User: What is the target, and where does the binder sit?

Expert: It is a bacterial DUF4942 domain-containing protein, or possibly one domain of it. The site spans several helices and loops, with exposed hydrophobic side chains among charged ones. All structures and binding effects discussed here are computed, not measured.

User: The target sequence is: MDEFLADSLRKMNAETGLLSVLSEQFRNSLDNNFHLFDKHAFRKHEPRQEGRNVLNASLWDIMSTGLSQYPRQLVEERSAEVRKGFYKLLEDEEFVHSITYSSNSVKQVRCRFTKAKAMFEEVFDAYPA

The starting minibinder, with two helices facing it, is: MELKELLEEAIETFEPQVAYLEKEIERKSKGDGDDEDLELSKSYLKHYKQIIKELKAFLKELN

Predicted starting complex, target first:
């Protein structure tokens, strides 16, 4: 009885701690994306585009995940490279297809995450945290 | 554009995605579909529900 209650409290504390860490990473990712793209964050767009397109959930997923891992100062230092890599992804027809439909098929998910991961690794892996 | 506006638009984007995923999971559960594809949909449903929770919490902090 005491062991069951103590175990349940440890689980709740671990989950609370996990949620706090996720919240900080989540907010850091939003800040990084806003710094890079401002009103165009999480939207398909061209460089120097004036109007704001619709928010894209699949693009949110890969960009929020990718930029959650890097401190703001590193993102600022490499911002030109990140923007260049992002716009290159939007020129890749296979990548654009993988984020244009709201399907969560294994093929489309693998495609967009694989290509986005490759871009982030190219930009950031030479700079340890 | 304001961060508050982005959070509001994100909630409006993700809530229909949750509804879509619920339908997809039911459809995939009734077929002889790929278990990996079904589990991915379930993971995304859980993930997007958590994103909505985080967005609402963050929006609340921005008053």
């Amino acid at each position: 009885m005491d062991e069951f209650l103590a175990d349940s409290l440890r689980k709740m504390n671990a989950e609370t701690g996990l949620l706090s860490v996720l919240s900080e990473q989540f907010r850091n990712s939003l800040d990084n994306n806003f710094h890079l793209f401002d009103k165009h964050a999480f939207r398909k767009h061209e460089p120097r585009q004036e109007g704001r397109n619709v928010l894209n959930a699949s693009l949110w997923d890969i960009m929020s995940t990718g930029l959650s891992q890097y401190p703001r100062q590193l993102v600022e230092e490499r911002s030109a490279e990140v923007r260049k890599g992002f716009y290159k992804l939007l020129e890749d027809e296979e990548f654009v297809h993988s984020i244009t439909y709201s399907s969560n098929s294994v093929k489309q998910v693998r495609c967009r995450f694989t290509k986005a991961k490759a871009m982030f690794e190219e930009v950031f892996d030479a700079y340890p945290a | 554009m304001e961060l508050k506006e982005l959070l509001e638009e994100a909630i409006e984007t993700f809530e229909p995605q949750v509804a879509y995923l619920e339908k997809e999971i039911e459809r995939k559960s009734k077929g002889d579909g790929d278990d990996e594809d079904l589990e991915l949909s379930k993971s995304y449903l859980k993930h997007y529900k958590q994103i909505i929770k985080e967005l609402k919490a963050f929006l609340k902090e921005l008053n």

Each mutant carries swaps in the binder and is compared with the running best, initially this design. What about p.Leu6Val/p.Glu36Phe/p.Glu61Asn? Leu6 touches target Phe34, Phe42 and Trp60, Glu36 touches target Val106, and Glu61 pairs with target Arg27.

Expert: This is expected to hurt. Phe36 adds target Leu5, but Val6 misses Trp60 and the Arg27 salt bridge disappears. Either loss could be responsible.

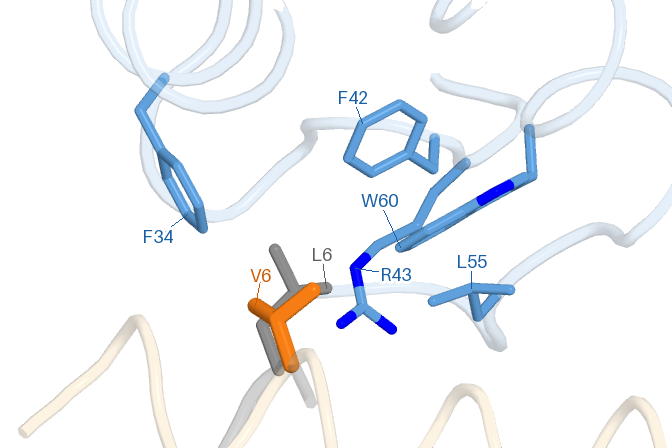
p.Leu6Val near target Phe34, Phe42 and Trp60, with the old side chain gray, the new one orange and target residues blue. Each close-up shows one of several predicted models, with close polar atoms joined by dashes; the discussion ignores those that don't recur across predictions.

User: And p.His47Asn? His47, on the second helix, hydrogen-bonds to target Asp61.

Expert: Predicted affinity is much higher, making this the running best. Asn47 lies against target Met12 and hydrogen-bonds to target Thr16, while binder Ile51 gains target Phe26. The compact, neutral amide probably lets this helix settle more snugly.

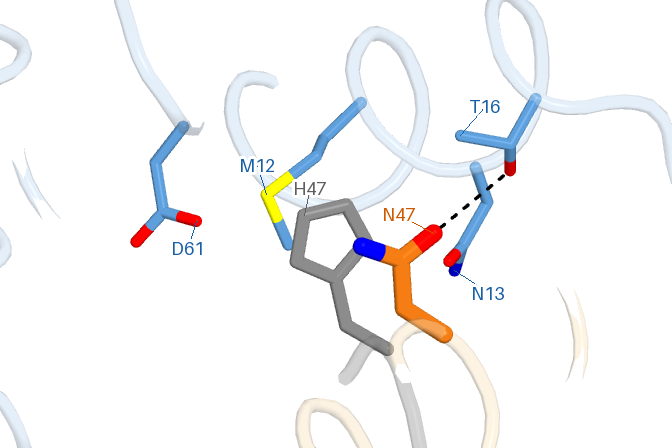
p.His47Asn with target Met12, Thr16 and Asp61.

User: What of p.Glu2Arg/p.Glu39Asn/p.Ala57Val? The originals only graze target Phe34, Met1 and Arg27, respectively.

Expert: Predicted affinity is about unchanged, so the running best stays. None gains a firm contact, which suggests these positions are peripheral.

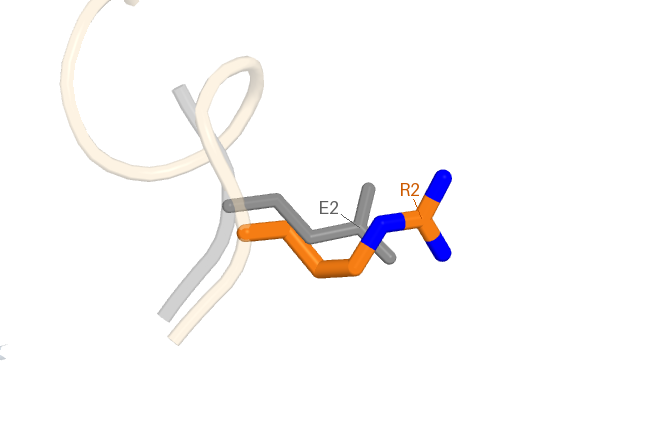
p.Glu2Arg, with no target residue near enough to draw.

User: Next is p.Leu7Ile/p.Ser43Val/p.Tyr44Trp. Leu7 and Ser43 hardly reach the target. Tyr44 now contacts target Leu9, Met12 and Val109, and hydrogen-bonds to target Asp61 and Arg112.

Expert: The predicted effect is strongly negative. Val43 gains Leu9, but Trp44 loses both hydrogen bonds, and binder Glu36 and Leu40 shed contacts. The bulky indole may push the helix out of place, though it isn't tested alone.

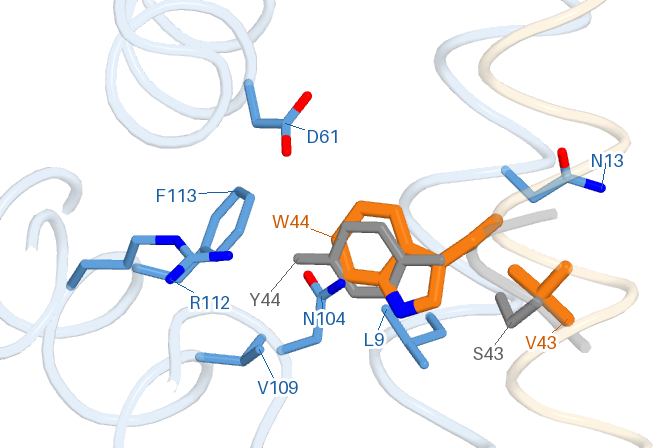
p.Tyr44Trp/p.Ser43Val with target Leu9, Asp61, Val109 and Arg112.

User: How about p.Thr13Ser/p.Asn47Ala/p.Ile51Val? Thr13 touches target Leu55, Asn47 target Met12 and Thr16, and Ile51 target Thr16 and Phe26.

Expert: It is expected to be a weaker binder. Ser13 keeps its contact and Val51 trades Thr16 for target Trp60. Ala47 reaches target Leu9, but its side chain cannot hydrogen-bond, a plausible cost.

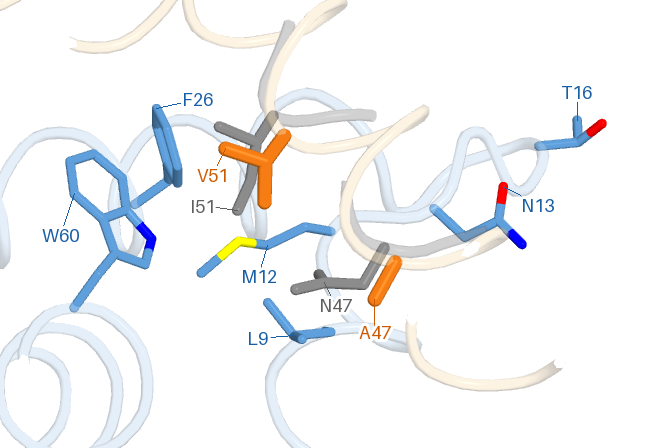
p.Ile51Val/p.Asn47Ala with target Met12, Thr16, Phe26 and Trp60.

User: And p.Asn47His/p.Gln50Ala/p.Glu61Asp? Asn47 and Gln50 both meet target Thr16, and Glu61 pairs with target Arg27.

Expert: Predicted affinity is lower. Asp61 of the binder keeps the salt bridge, and His47 makes a backbone hydrogen bond with target Asn13, but contact with Thr16 mostly vanishes. Histidine's return is a likely cause, given the earlier single swap.

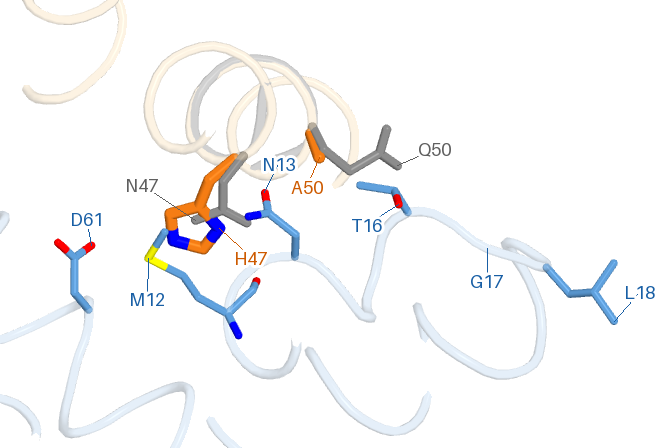
p.Asn47His/p.Gln50Ala with target Met12, Asn13 and Thr16.

User: What does p.Met1Leu do? Binder Met1 rests on target Lys39 and Arg52.

Expert: The swap is expected to hurt. Leu1 finds no lasting partner. Methionine's longer, flexible chain may be better at lying along those side chains' hydrocarbon stems.

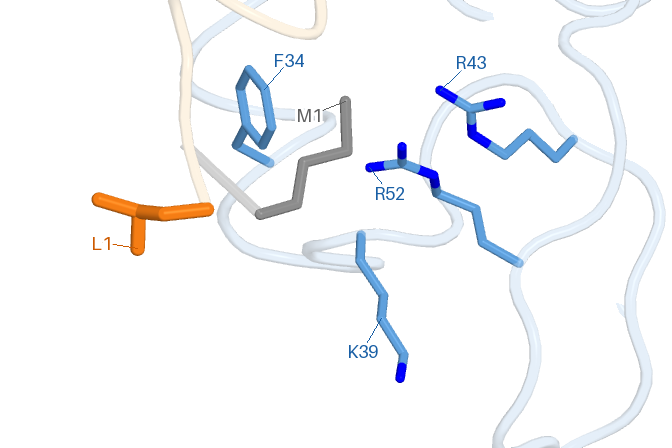
p.Met1Leu with target Lys39 and Arg52.

User: Consider p.Phe14Glu/p.Gln17Lys/p.Leu40Gly. Phe14 covers target Ala57 and Trp60, Gln17 brushes target Asn104, and Leu40 sits against target Leu9, Val106 and Val109.

Expert: Predicted affinity is far lower, and no reliable binding arrangement emerges, so new contacts can't be described. Removing a hydrophobic anchor from each helix is the likely problem, and glycine also tends to destabilize helices.

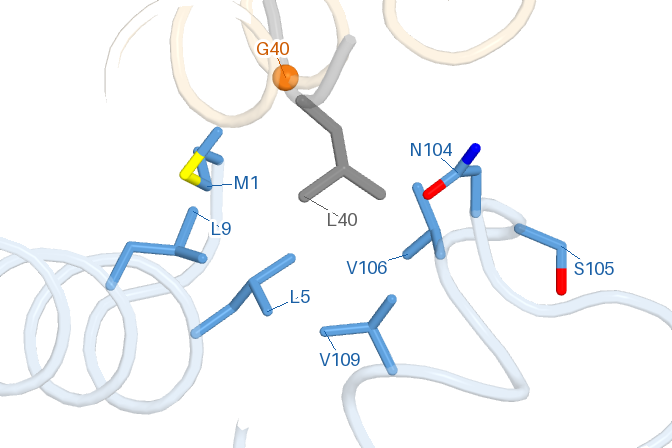
p.Leu40Gly laid onto the earlier design's pose, with target Leu9, Val106 and Val109.

User: What about p.Asn47Glu, replacing the amide that meets target Met12 and Thr16?

Expert: The predicted effect is negative. Glu47 loses both contacts and sits near target Asp61, where the two negative charges probably repel.

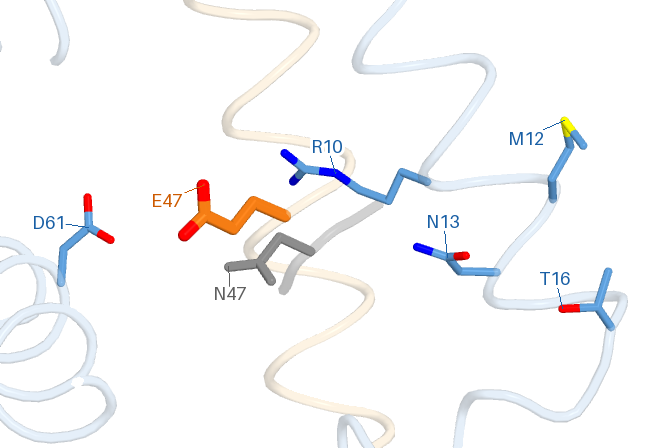
p.Asn47Glu with target Met12, Thr16 and Asp61.

User: And p.Glu5Lys/p.Tyr44Gln/p.Leu55Gly? Glu5 now just skims target Arg52, Tyr44 bonds to target Asp61 and Arg112, and binder Leu55 contacts target Phe26 and Trp60.

Expert: This is expected to be a much weaker binder. Lys5 puts positive charge beside Arg52, while Gln44 and Gly55 keep only faint contacts. Uncovering the aromatic patch probably matters, but all three could contribute.

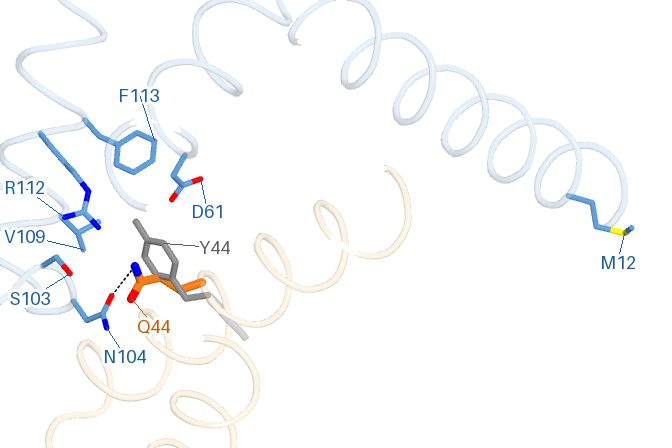
p.Tyr44Gln with target Met12, Asp61, Val109 and Arg112.

User: Next, p.Tyr20Trp/p.Glu36Met/p.Glu39Gln. Tyr20 and Glu39 make little or no contact. Glu36 touches target Met1 and Val106 and bonds to target Asp2's backbone, despite their like charges.

Expert: Lower affinity is predicted. Met36 gains target Leu5 without the hydrogen bond, and the other two add little. Binder residues 44, 47 and 51 each lose a contact, suggesting a shifted helix.

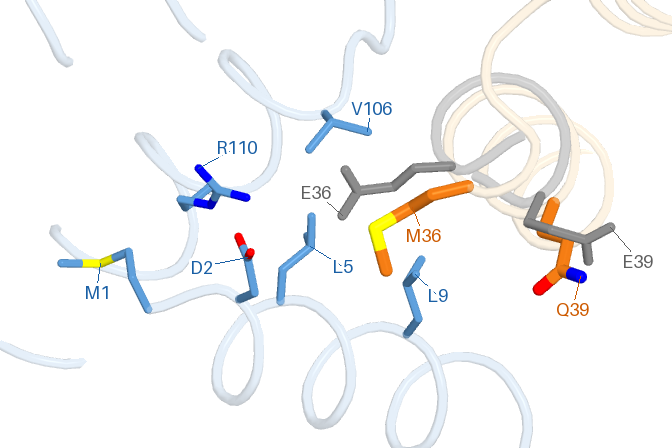
p.Glu36Met/p.Glu39Gln with target Met1, Asp2, Leu5 and Val106.

User: How does p.Glu9Leu fare? Glu9, on the first helix, forms salt bridges with target Arg43 and Arg52.

Expert: It is expected to hurt badly. Leu9 of the binder only brushes the arginines, and binder Asn47 loses its hydrogen bond. This positive patch apparently needs an opposite charge.

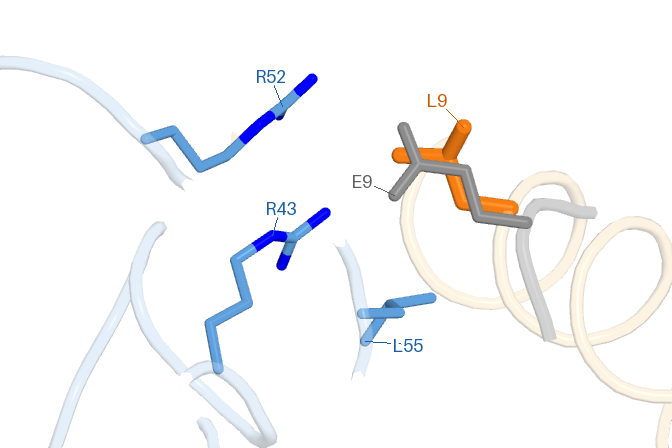
p.Glu9Leu with target Arg43, Arg52 and Leu55.

User: And p.Glu36Ala/p.Asp37Glu/p.Ala57Phe? Glu36 meets target Met1, Asp2 and Val106, Asp37 grazes target Asn104 and Val106, and binder Ala57 grazes target Arg27.

Expert: The predicted effect is roughly neutral, and the running best stands. Ala36 largely lets go, Glu37 hydrogen-bonds to Val106's backbone, and Phe57 adds nothing. The gain may offset the loss, or Glu36 may matter little.

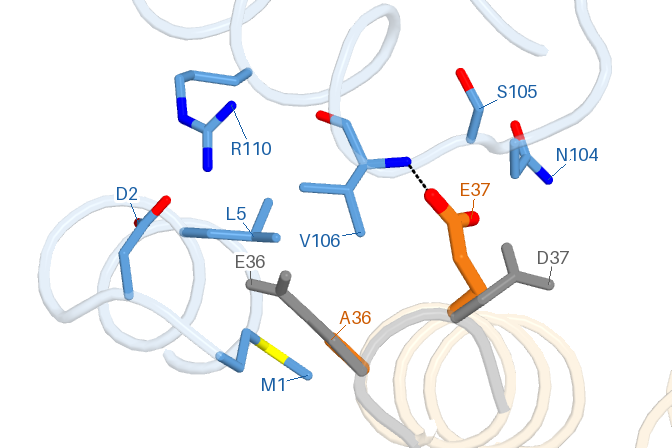
p.Glu36Ala/p.Asp37Glu with target Asp2, Ser105 and Val106.

User: What about p.Tyr44Ile/p.Asn47His/p.Phe58Tyr? Tyr44 bonds to target Asp61 and Arg112, Asn47 to target Thr16, and Phe58 lies on target Arg27 and Leu30.

Expert: Predicted affinity falls sharply. Ile44 contacts only target Asn104, and His47 bonds to Asp61 while binder Tyr48 loses its bond there. Tyr58 adds a hydrogen bond to target Asp31. Histidine is again a suspect, though the swaps aren't separated here.

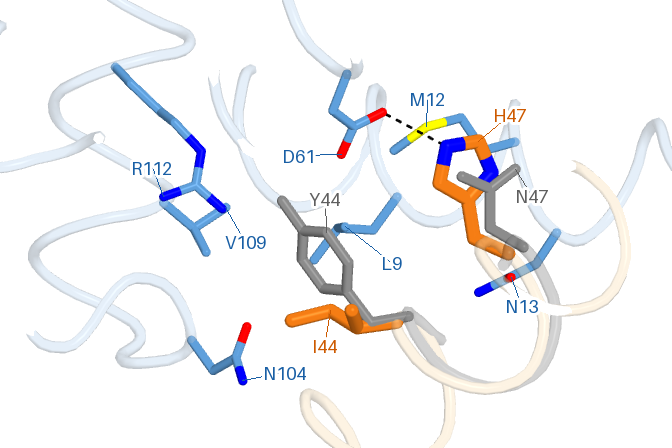
p.Tyr44Ile/p.Asn47His with target Met12, Asp61, Asn104 and Arg112.

User: And p.Leu3Glu? Leu3 makes glancing contact with target Phe34.

Expert: A weaker binder is expected. Glu3 lands near target Asp31, so repulsion probably counts even at the rim.

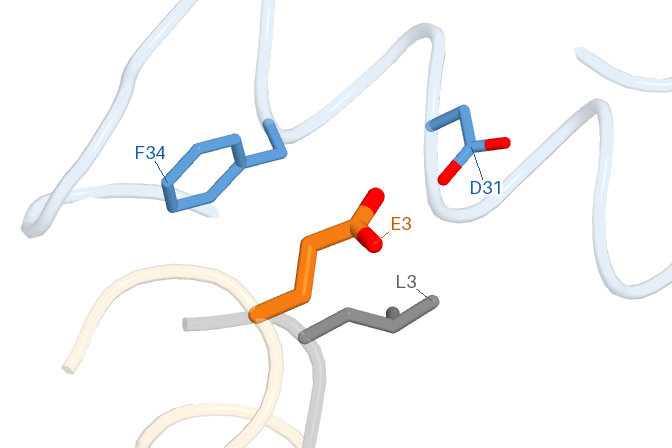
p.Leu3Glu with target Asp31 and Phe34.

User: Take p.Leu6Arg/p.Ala10Asn/p.Glu36Gln. Leu6 contacts target Phe34 and Phe42, Ala10 target Trp60, and Glu36 target Met1, Asp2 and Val106.

Expert: The predicted effect is large and negative. Arg6 pairs with target Asp38 but leaves Phe42, Asn10 hydrogen-bonds to Trp60, and Gln36 retains little contact. New polar bonds seem a poor exchange for hydrophobic packing on these rings.

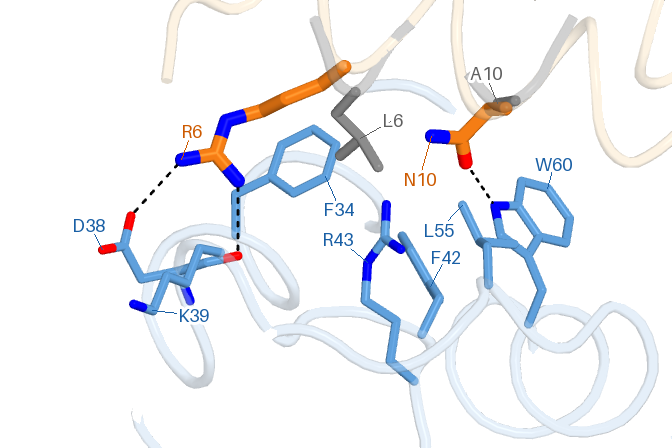
p.Leu6Arg/p.Ala10Asn with target Phe34, Asp38, Phe42 and Trp60.

User: How about p.Glu9Gln/p.Phe14Val/p.Asp37Glu? Glu9 bridges target Arg43 and Arg52, Phe14 covers target Ala57 and Trp60, and Asp37 skims target Asn104 and Val106.

Expert: Much lower affinity is predicted. Gln9 hydrogen-bonds to Arg43 but forms no salt bridge, and Val14 falls short of the target. Glu37's bond to Val106 apparently cannot make up for those losses.

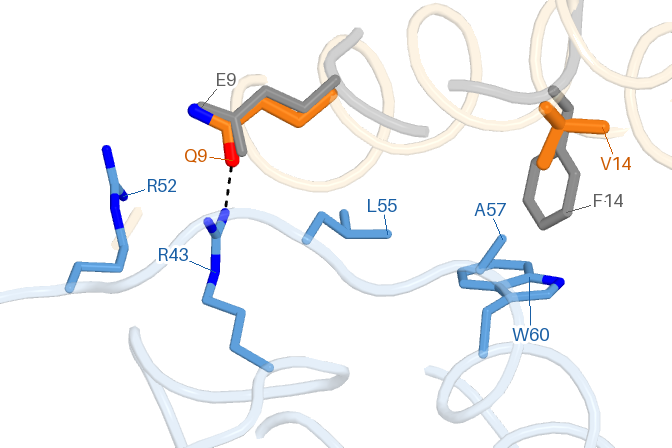
p.Glu9Gln/p.Phe14Val with target Arg43, Arg52, Ala57 and Trp60.

User: And p.Tyr44Ile/p.Tyr48Arg/p.Phe58Tyr? Tyr44 and Tyr48 both hydrogen-bond to target Asp61, and Phe58 lies on target Arg27 and Leu30.

Expert: This is expected to help, and it becomes the running best. Arg48 forms a salt bridge with Asp61, Tyr58 bonds to target Asp31, and Ile44 touches target Asn104. Binder Asn47 switches its bond from target Thr16 to Asn13, and binder Glu36 pairs with target Arg110. The same swaps at 44 and 58 fared poorly alongside His47 and Tyr48, so Asn47 with Arg48 seems to make the difference, though Arg48 is never tested alone.

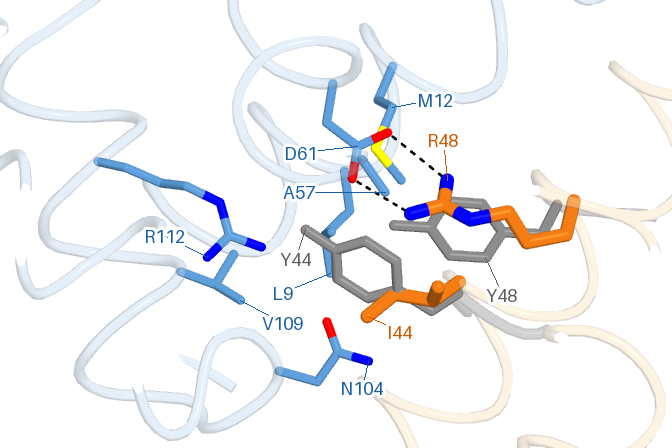
p.Tyr44Ile/p.Tyr48Arg with target Met12, Asp61, Asn104 and Arg112.

User: Which design is best overall?

Expert: That one, with far higher predicted affinity than the start and a confidently modelled interface. It carries p.Tyr44Ile/p.His47Asn/p.Tyr48Arg/p.Phe58Tyr: MELKELLEEAIETFEPQVAYLEKEIERKSKGDGDDEDLELSKSILKNRKQIIKELKAYLKELN

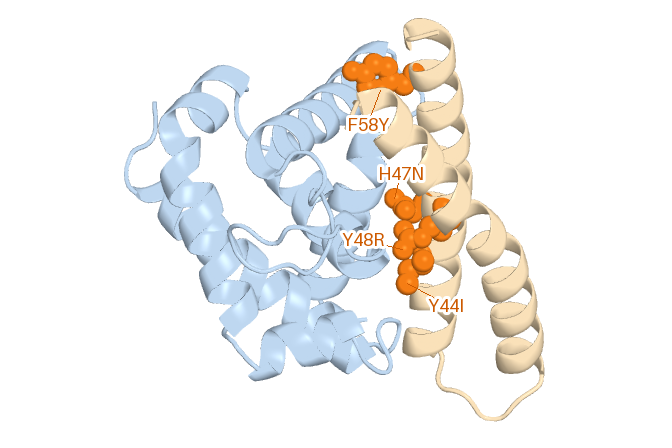
The final complex, with the target pale blue, the binder pale orange and side chains that differ from the start as orange spheres.

User: So what does this target want from a binder?

Expert: The predictions favor hydrophobic cover from binder Leu6, Ala10, Phe14 and Leu55 over the target's aromatic residues Phe26, Phe34, Phe42 and Trp60, and from binder Leu40 against target Leu9, Val106 and Val109. That evidence comes from combined swaps. Single swaps support binder Glu9 facing target Arg43 and Arg52, a small neutral amide at 47, and methionine at 1. The best design also sets Arg48 against target Asp61, Tyr58 against target Asp31 and Glu61 against target Arg27, and shows that Tyr44 is replaceable in the right company.

The predictions disfavor acidic side chains at binder positions 3 and 47, histidine at 47, losing the charge at 9, and shrinking the hydrophobic anchors or making them polar. Binder positions 2, 39 and 57 appear more tolerant.